# Shaping a minibinder against a CheW-like domain

The target is a CheW-like domain-containing protein from Bradymonadaceae. Its site combines helical turns, strands and loops, and is largely hydrophobic, with a few charged residues.

Target sequence: MELDVIRTRFGPLELAIELHEVSSVLDYGEGQGITLIDPAPRLGLRPLGGGHVGYVEPEFGPPLGIKIGEVHGFEKWTPANILSLPDWIANYLPDVLKGACGSDEKGEIVWLLDLRKLTEQG

The starting binder has 94 residues: MKKIERADLKFQDEDGNIVILTLEIFEDKGRYALKTIVIDKDGNETSSAGDDLSKRKVKLYMSPLVNYFGVMYGPLVEVKAVNAKIIDEVLANQ

Modelled complex:
């Protein structure tokens, strides 16, 4: 089965967001009368500065937008391309990163964001 | 198991704080273990390990870990290594 993802650049991180988890992918400026959440603290990063960022509205939870940085497009991934990290590695990482994709040849790591965990209060 | 590689990776942030990630690789009869040791800016040590890995899995798990440490704790500024062929391959691909 294929997984459709939204690719973004969020500060120093390359991210992927599962398309089936979002209802909207939106432009790119200041908020649109919706509460916007900056995931940077949950990622261990300083808040993303102002400027032109995309955001997504999750399919679930309260009506809110999650800033995702610069949207680069859409990709299709296969399950074989996604590395689920064992607990003895994952314990060093933010809990809102649920996997990674990358190859030895490219060296670029793309982190799969867990929108559901991001929208949980605690 | 016999330790075959070790590297101490020093990451330094803009404030000069240092985090050290030590990677140790063990091997026995074609099976591998990876041990990680982290010393934080205050000198506190934690460790974690996985075993029964293929060589490919050792590289696959090290790569995202090293990548994230560079994001979280600042650029890699020093590597102290002993016989670190596999670890050097991972570092070259960052």
């Amino acid at each position: 089965m294929e997984l459709d993802v939204i690719r973004t650049r969020f500060g120093p991180l390359e991210l992927a967001i599962e398309l089936h988890e979002v209802s909207s992918v939106l432009d790119y400026g200041e908020g649109q009368g919706i509460t916007l959440i900056d995931p940077a603290p949950r990622l261990g990063l300083r808040p993303l500065g102002g400027g032109h960022v995309g955001y997504v509205e999750p399919e679930f939870g309260p009506p809110l937008g999650i800033k995702i940085g610069e949207v680069h497009g859409f990709e299709k991934w296969t399950p074989a391309n996604i590395l689920s990290l064992p607990d003895w590695i994952a314990n060093y990482l933010p809990d809102v990163l649920k996997g990674a994709c990358g190859s030895d040849e490219k060296g670029e790591i793309v982190w799969l964001l867990d929108l559901r965990k991001l929208t949980e209060q605690g | 198991m016999k330790k075959i590689e070790r590297a101490d990776l020093k990451f330094q942030d803009e404030d000069g704080n240092i985090v050290i990630l030590t990677l140790e690789i063990f091997e026995d009869k074609g099976r591998y273990a990876l041990k990680t040791i982290v010393i934080d800016k205050d000198g506190n040590e934690t460790s974690s390990a996985g075993d029964d890995l293929s060589k490919r899995k050792v590289k696959l798990y090290m790569s995202p870990l090293v990548n994230y440490f560079g994001v979280m704790y600042g650029p890699l500024v020093e590597v102290k290594a002993v016989n670190a062929k596999i670890i050097d391959e991972v570092l070259a691909n960052q």

Every structure and every shift in binding described here comes from a computational model, and none has been observed in an experiment. Each mutant is made from the best design so far, the incumbent, and compared with it. The changes are always in the binder.

## The first helix and the sheet

What happens if we change leucine 65 to lysine and tyrosine 68 to aspartate? In this helix, Leu65 rests on the target's Tyr92, while Tyr68 lies against the target's Leu93, Pro94 and Trp111 and hydrogen-bonds to its Leu43 backbone. The result is a large predicted loss, with no reliable bound arrangement. Burying charges on a greasy surface is probably costly, though we cannot divide the blame.

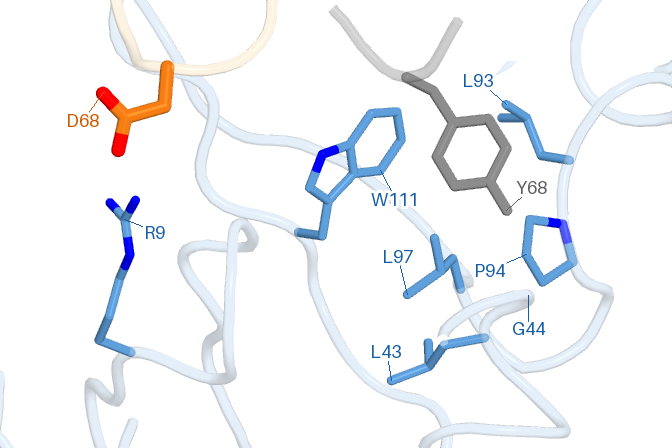
Tyrosine 68 to aspartate, laid onto the incumbent's pose near the target's Leu93, Pro94 and Trp111, with the old side chain gray, the new one orange and the target blue. Throughout, dashed lines are the polar contacts of just the one model drawn; the text goes by what most predictions agree on, which may be fewer bonds.

How about valine 38 to tyrosine, where the binder's third strand touches the target's Tyr92? The calculation is indifferent. The new ring meets the same residue and no other, so its extra bulk seems to buy nothing.

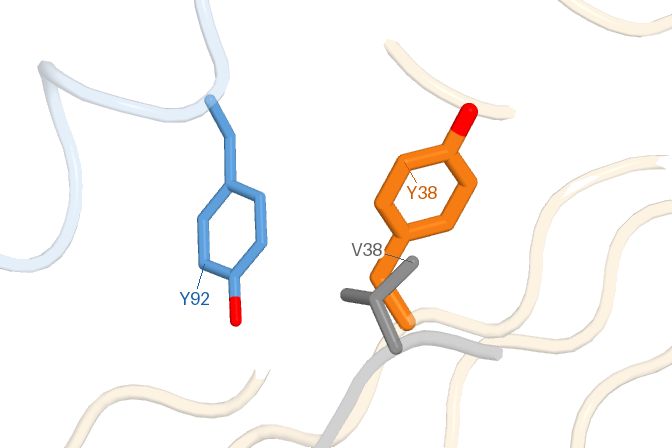
Valine 38 to tyrosine, beside the target's Tyr92.

On the fourth strand, Ala49 only grazes the target's Trp88. What does alanine 49 to threonine do? Predicted binding holds steady, and the incumbent stays. Threonine is just as peripheral, and the binder's Phe69 slips off the target's Tyr92 at no evident cost.

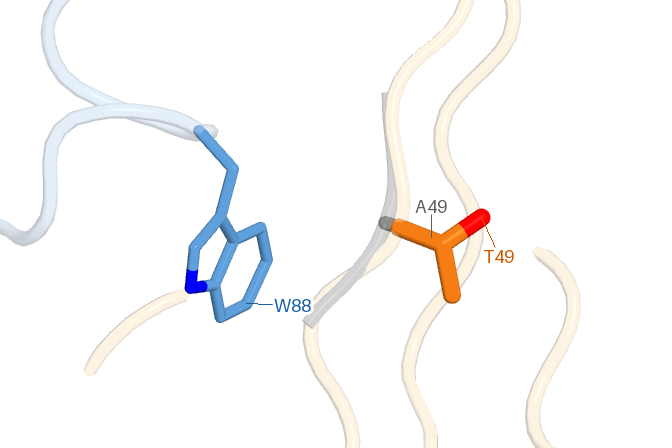
Alanine 49 to threonine, near the target's Trp88.

Does aspartate 15 to glutamate matter, in a loop that brushes the target's Arg46? The modelled interface is essentially unchanged. The charge is the same, and the longer side chain still makes only marginal contact.

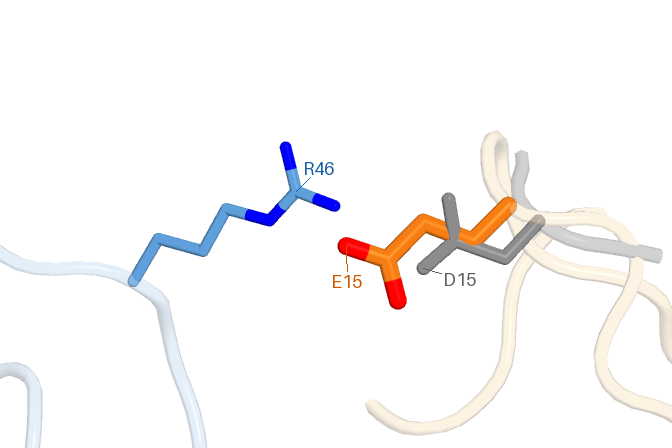
Aspartate 15 to glutamate, near the target's Arg46.

Suppose we combine leucine 34 to phenylalanine with phenylalanine 69 to asparagine? Leu34, on the third strand, meets the target's Trp88, and the helical Phe69 meets its Tyr92. The calculation strongly disfavors the pair and finds no trustworthy placement for the binder. Crowding at 34, lost hydrophobic surface at 69, or both could be responsible.

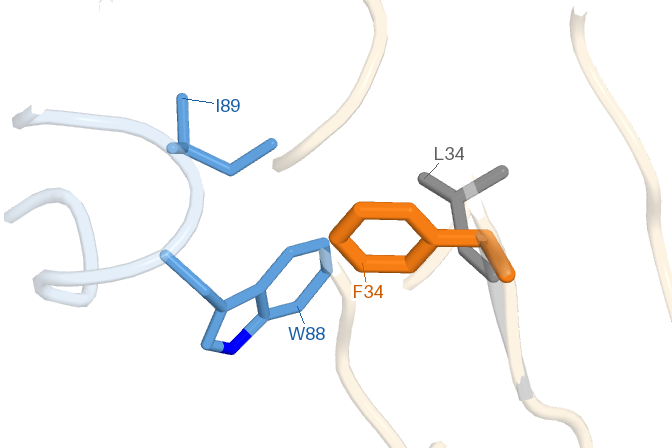
Leucine 34 to phenylalanine, laid onto the incumbent's pose by the target's Trp88 and Ile89.

And threonine 36 to isoleucine with serine 63 to alanine? Thr36, on the third strand, touches and hydrogen-bonds to the target's Tyr92; the helical Ser63 skims its Ile109. This is a predicted gain, and both changes enter the incumbent. Ile36 gives up the hydrogen bond but contacts both Trp88 and Tyr92, while the binder's Thr46 and Ser47 backbone now bond to Tyr92. Ala63 remains marginal. Broader packing may help, as may alanine's preference for helices, but neither change is tested alone.

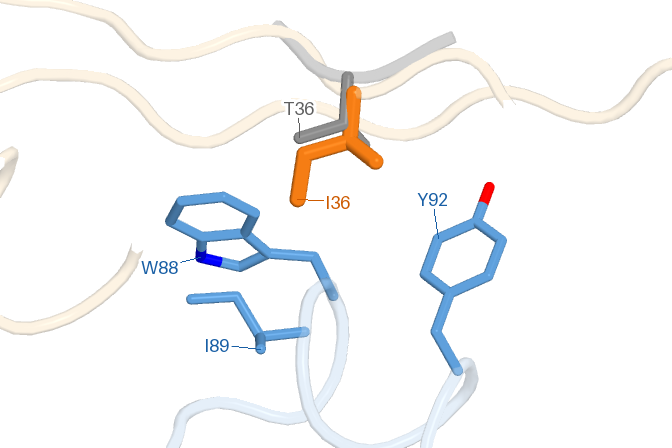
Threonine 36 to isoleucine, with the target's Trp88, Ile89 and Tyr92.

## Position 68 and the second helix

Tyr68 now touches the target's Leu93, Pro94, Leu97 and Trp111, still bonding to its Leu43 backbone. What comes of changing tyrosine 68 to methionine? The modelled interface improves, and this mutant becomes the incumbent. Methionine loses the hydrogen bond, keeps the packing and also reaches the target's Leu13. The binder's Phe69 and Met72 settle against Leu93, and its Leu65 against the target's Ile89. A flexible nonpolar chain probably fits this hollow more closely than a rigid ring.

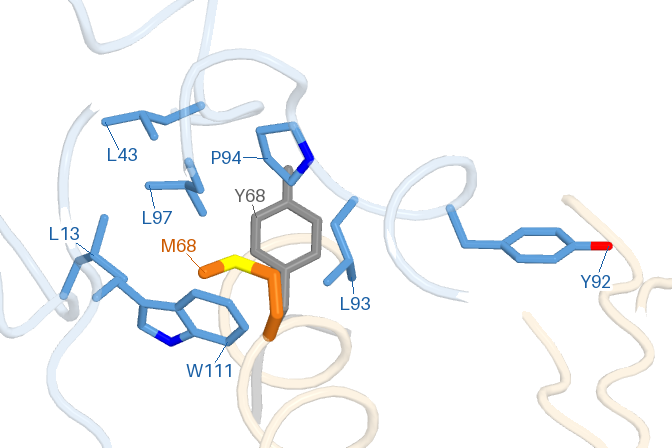
Tyrosine 68 to methionine, among the target's Leu13, Leu93, Pro94, Leu97 and Trp111.

In the second helix, Asn93 hydrogen-bonds to the backbone of the target's Asp104. How does asparagine 93 to tyrosine fare? There is no appreciable predicted change, so asparagine stays. The ring leans on the target's Lys106 instead, apparently an even trade.

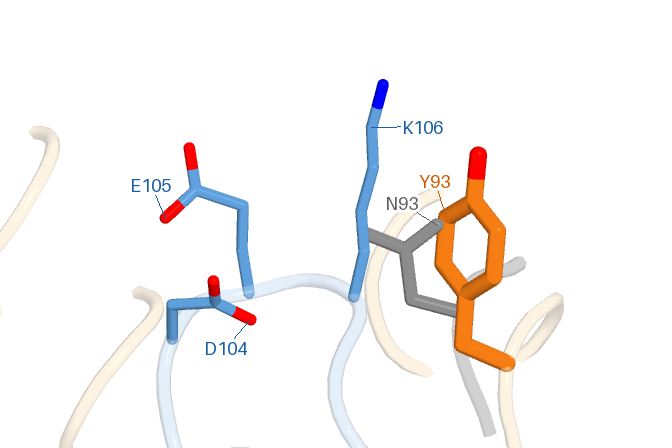
Asparagine 93 to tyrosine, by the target's Asp104, Glu105 and Lys106.

What of methionine 68 to arginine, in the hollow lined by the target's Leu13, Leu93, Pro94, Leu97 and Trp111? The modelled interface deteriorates sharply. Arginine restores the bond to the target's Leu43 backbone but loses Leu13 and Leu97. That bond probably cannot repay the cost of taking a charge out of water.

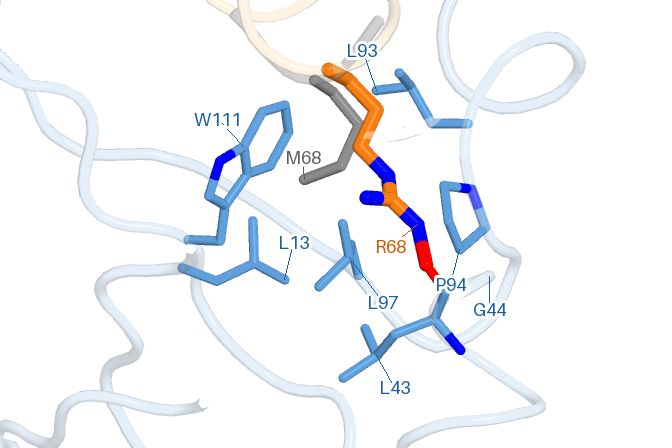
Methionine 68 to arginine, with the target's Leu13, Leu43, Leu93, Leu97 and Trp111.

## Around Trp88, Tyr92 and Trp111 of the target

Ser48, on the fourth strand, touches the target's Trp88 and bonds to its backbone. The helical Asn67 touches the target's Ile109 and bonds to its Trp111. What if we change serine 48 to valine and asparagine 67 to leucine? The pair is disfavored by the calculation. Val48 lies against Trp88 and Tyr92, and Leu67 against Ile109 and Trp111, but their hydrogen bonds are gone, as is the one from the binder's Ser47 to Tyr92. Any of these losses might matter.

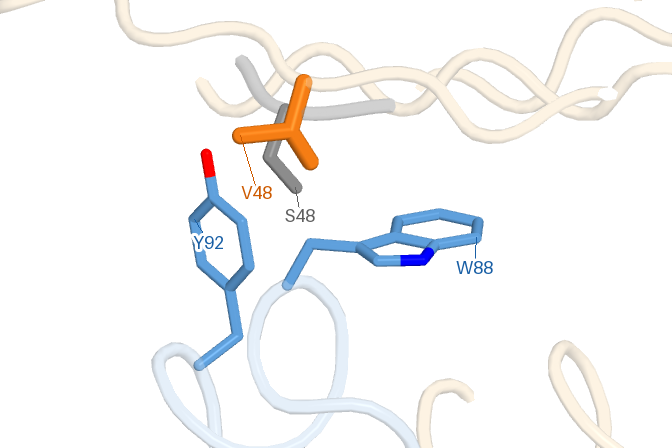
Serine 48 to valine, beside the target's Trp88 and Tyr92.

Where do isoleucine 36 to arginine and tyrosine 61 to leucine take us? Ile36 sits on the target's Trp88 and Tyr92, and the helical Tyr61 spreads over its Leu83, Leu85, Pro86, Trp88 and Ile89. The predicted loss is large. Arg36 hydrogen-bonds to Tyr92 and the Trp88 backbone, but no longer packs against Trp88, and Leu61 falls short of Leu85. A charge among the rings and a smaller cover for the hydrophobic patch are both plausible causes.

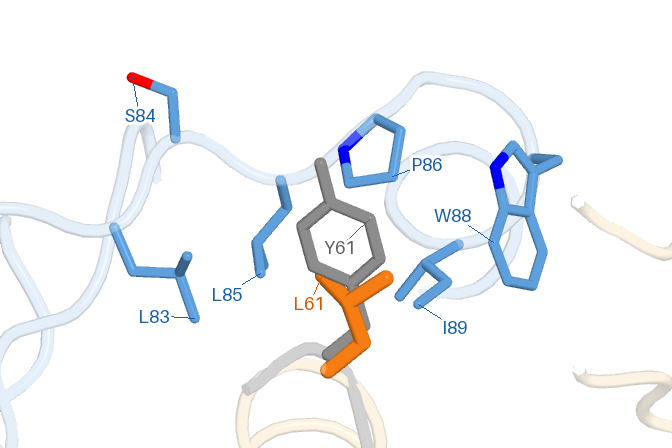
Tyrosine 61 to leucine, with the target's Leu83, Leu85, Pro86, Trp88 and Ile89.

What does asparagine 67 to valine do by itself, replacing the residue that touches the target's Ile109 and bonds to its Trp111? The calculation disfavors it. Valine contacts both but cannot make the hydrogen bond. Leucine lacked it too, suggesting that this polar link matters; valine's poor fit in helices may add to the cost.

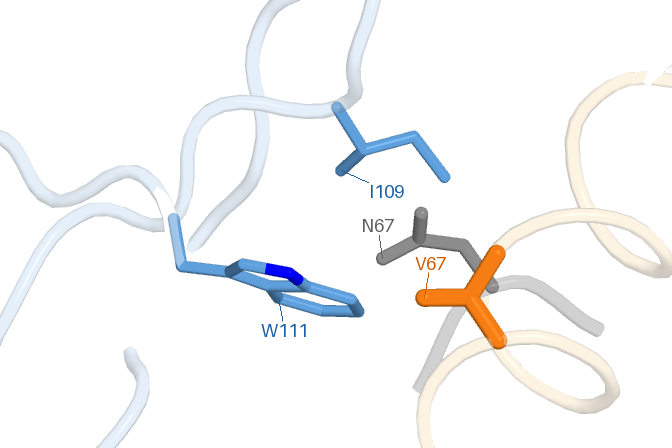
Asparagine 67 to valine, by the target's Ile109 and Trp111.

And valine 38 to glutamate, next to the target's Tyr92? Predicted binding stays about level, and valine is kept. Glutamate still touches the ring, whose residue gains a hydrogen bond from the binder's Ser48 backbone and loses one from its Thr46. With both tyrosine and glutamate tolerated, position 38 probably lies at a water-exposed rim.

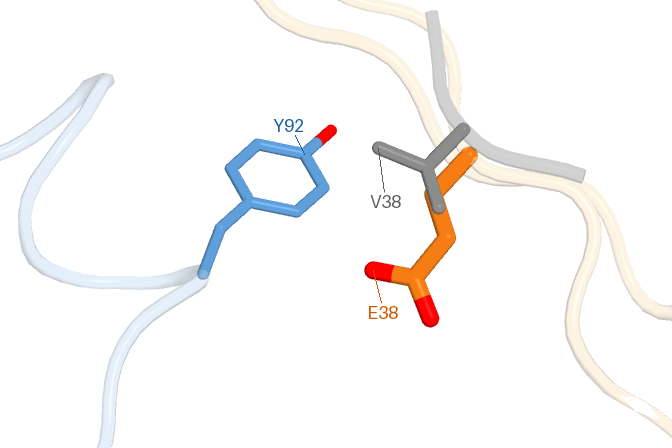
Valine 38 to glutamate, beside the target's Tyr92.

How does isoleucine 36 to lysine behave alongside lysine 59 to arginine? Ile36 contacts the target's Trp88 and Tyr92, whereas the helical Lys59 has no lasting partner. The modelled interface deteriorates. Lys36 bonds to the Trp88 backbone and touches the target's Ile89 and Tyr92, but neither it nor the binder's Ser48 packs on Trp88 any longer. Arg59 finds no partner either, so suspicion falls on the charge at 36, without proof.

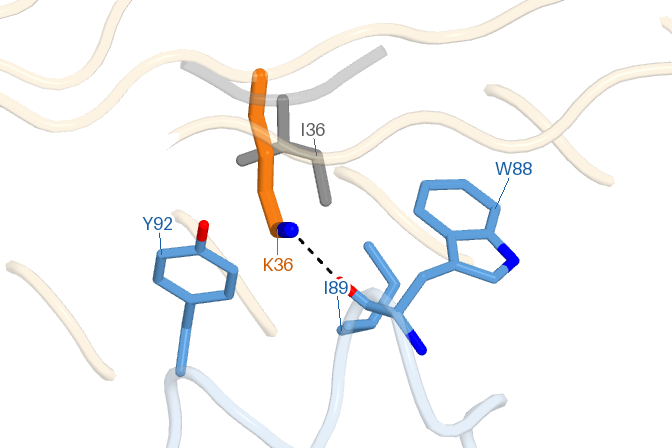
Isoleucine 36 to lysine, with the target's Trp88, Ile89 and Tyr92.

Gly50, on the fourth strand, scarcely meets the target's Trp88. What follows from glycine 50 to alanine? A predicted loss follows. The added methyl does contact Trp88, but the binder's Leu53 leaves that ring, and its Ile36 and Ser47 lose their hold on the target's Tyr92. Even this small addition seems to push the sheet out of place.

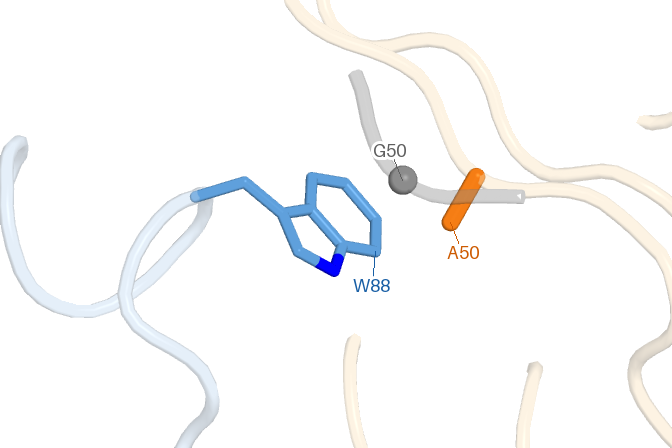
Glycine 50 to alanine, against the target's Trp88.

## Along the first helix

What about methionine 68 to leucine with phenylalanine 69 to tyrosine? Met68 fills the target's hollow as far as Leu13, and Phe69 rests on its Tyr92 and Leu93. This mutant is heavily disfavored by the calculation. Leu68 misses Leu13, Tyr69 exchanges its packing for a bond to the Tyr92 backbone, and the binder's Met72 leaves Leu93. Modest substitutions seem to loosen a close fit, though their separate effects are unknown.

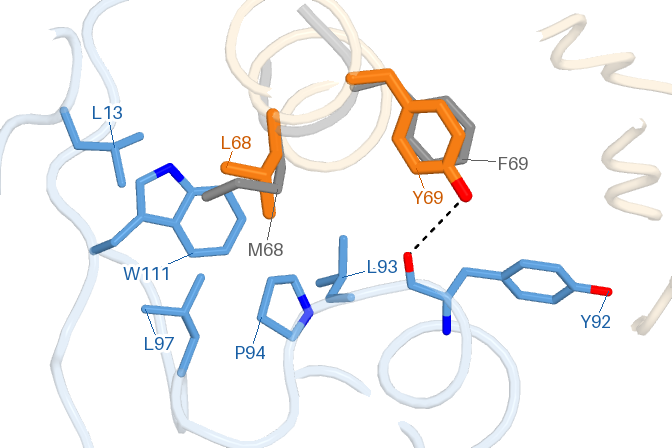
Methionine 68 to leucine and phenylalanine 69 to tyrosine, with the target's Leu13, Tyr92, Leu93 and Trp111.

Pro64 touches the target's Leu85 and Trp111. How does the helix respond when we change proline 64 to alanine? The calculation favors it, giving a new incumbent. Ala64 keeps only Trp111, and a few contacts lapse elsewhere, including the salt bridge from the binder's Asp15 to the target's Arg46. However, the binder's Lys57, Lys59 and Leu60 now reach the target's Leu83, Asp104 and Gly102, respectively. Proline disrupts helical hydrogen bonding, so removing it may let the preceding turns settle onto the target.

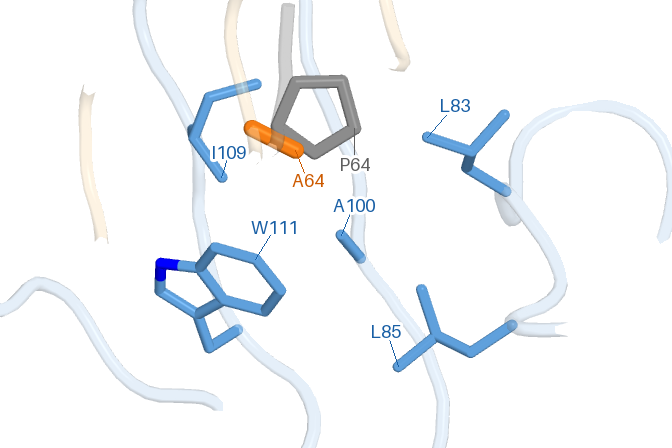
Proline 64 to alanine, near the target's Leu85, Ile109 and Trp111.

Earlier in that helix, Arg56 just brushes the target's Gly102 and Asp104. What does arginine 56 to tyrosine bring? The calculation sees little difference, and arginine stays. The ring lies against Asp104 while the binder's Asn93 loses touch with the target's Lys106, perhaps offsetting it.

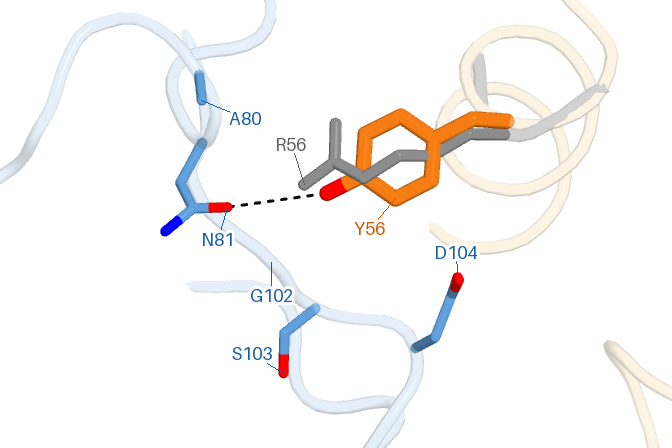
Arginine 56 to tyrosine, by the target's Gly102, Ser103 and Asp104.

## The whole interface

The best design carries threonine 36 to isoleucine, serine 63 to alanine, proline 64 to alanine and tyrosine 68 to methionine. It shows a large predicted gain over the start, and its interface is modelled with confidence.

Final sequence: MKKIERADLKFQDEDGNIVILTLEIFEDKGRYALKIIVIDKDGNETSSAGDDLSKRKVKLYMAALVNMFGVMYGPLVEVKAVNAKIIDEVLANQ

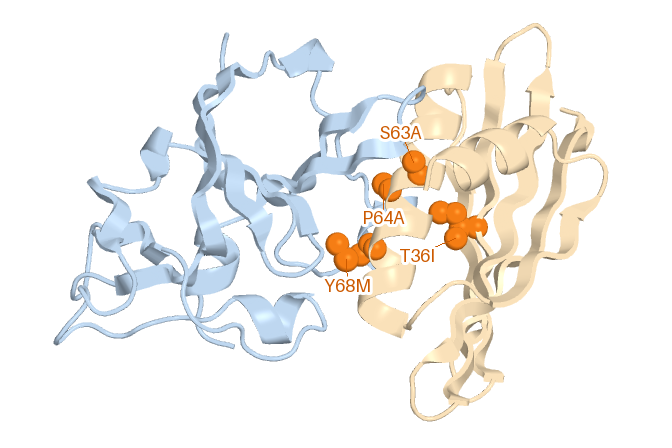
The final complex, with the target pale blue, the binder pale orange and the side chains that differ from the start as orange spheres.

What, then, does this target want? The predictions favor a helix that fits its hydrophobic surface closely: flexible, nonpolar methionine at binder position 68 and alanine in place of proline at 64. Asparagine at 67 is preferred, probably for its bond to the target's Trp111. The best design also keeps Tyr61, Leu65 and Phe69 for hydrophobic cover, though these were only changed in pairs with other residues.

On the binder's sheet, the predictions favor glycine at 50 and, less certainly, Leu34, Ile36 and the hydrogen-bonding Ser48 around the target's Trp88 and Tyr92. Binder positions 15, 38, 49, 56 and 93 tolerate the changes tried. The calculation argues against charge at 68 and probably at 36, against added bulk at 50, and against giving up close nonpolar packing merely to gain a hydrogen bond.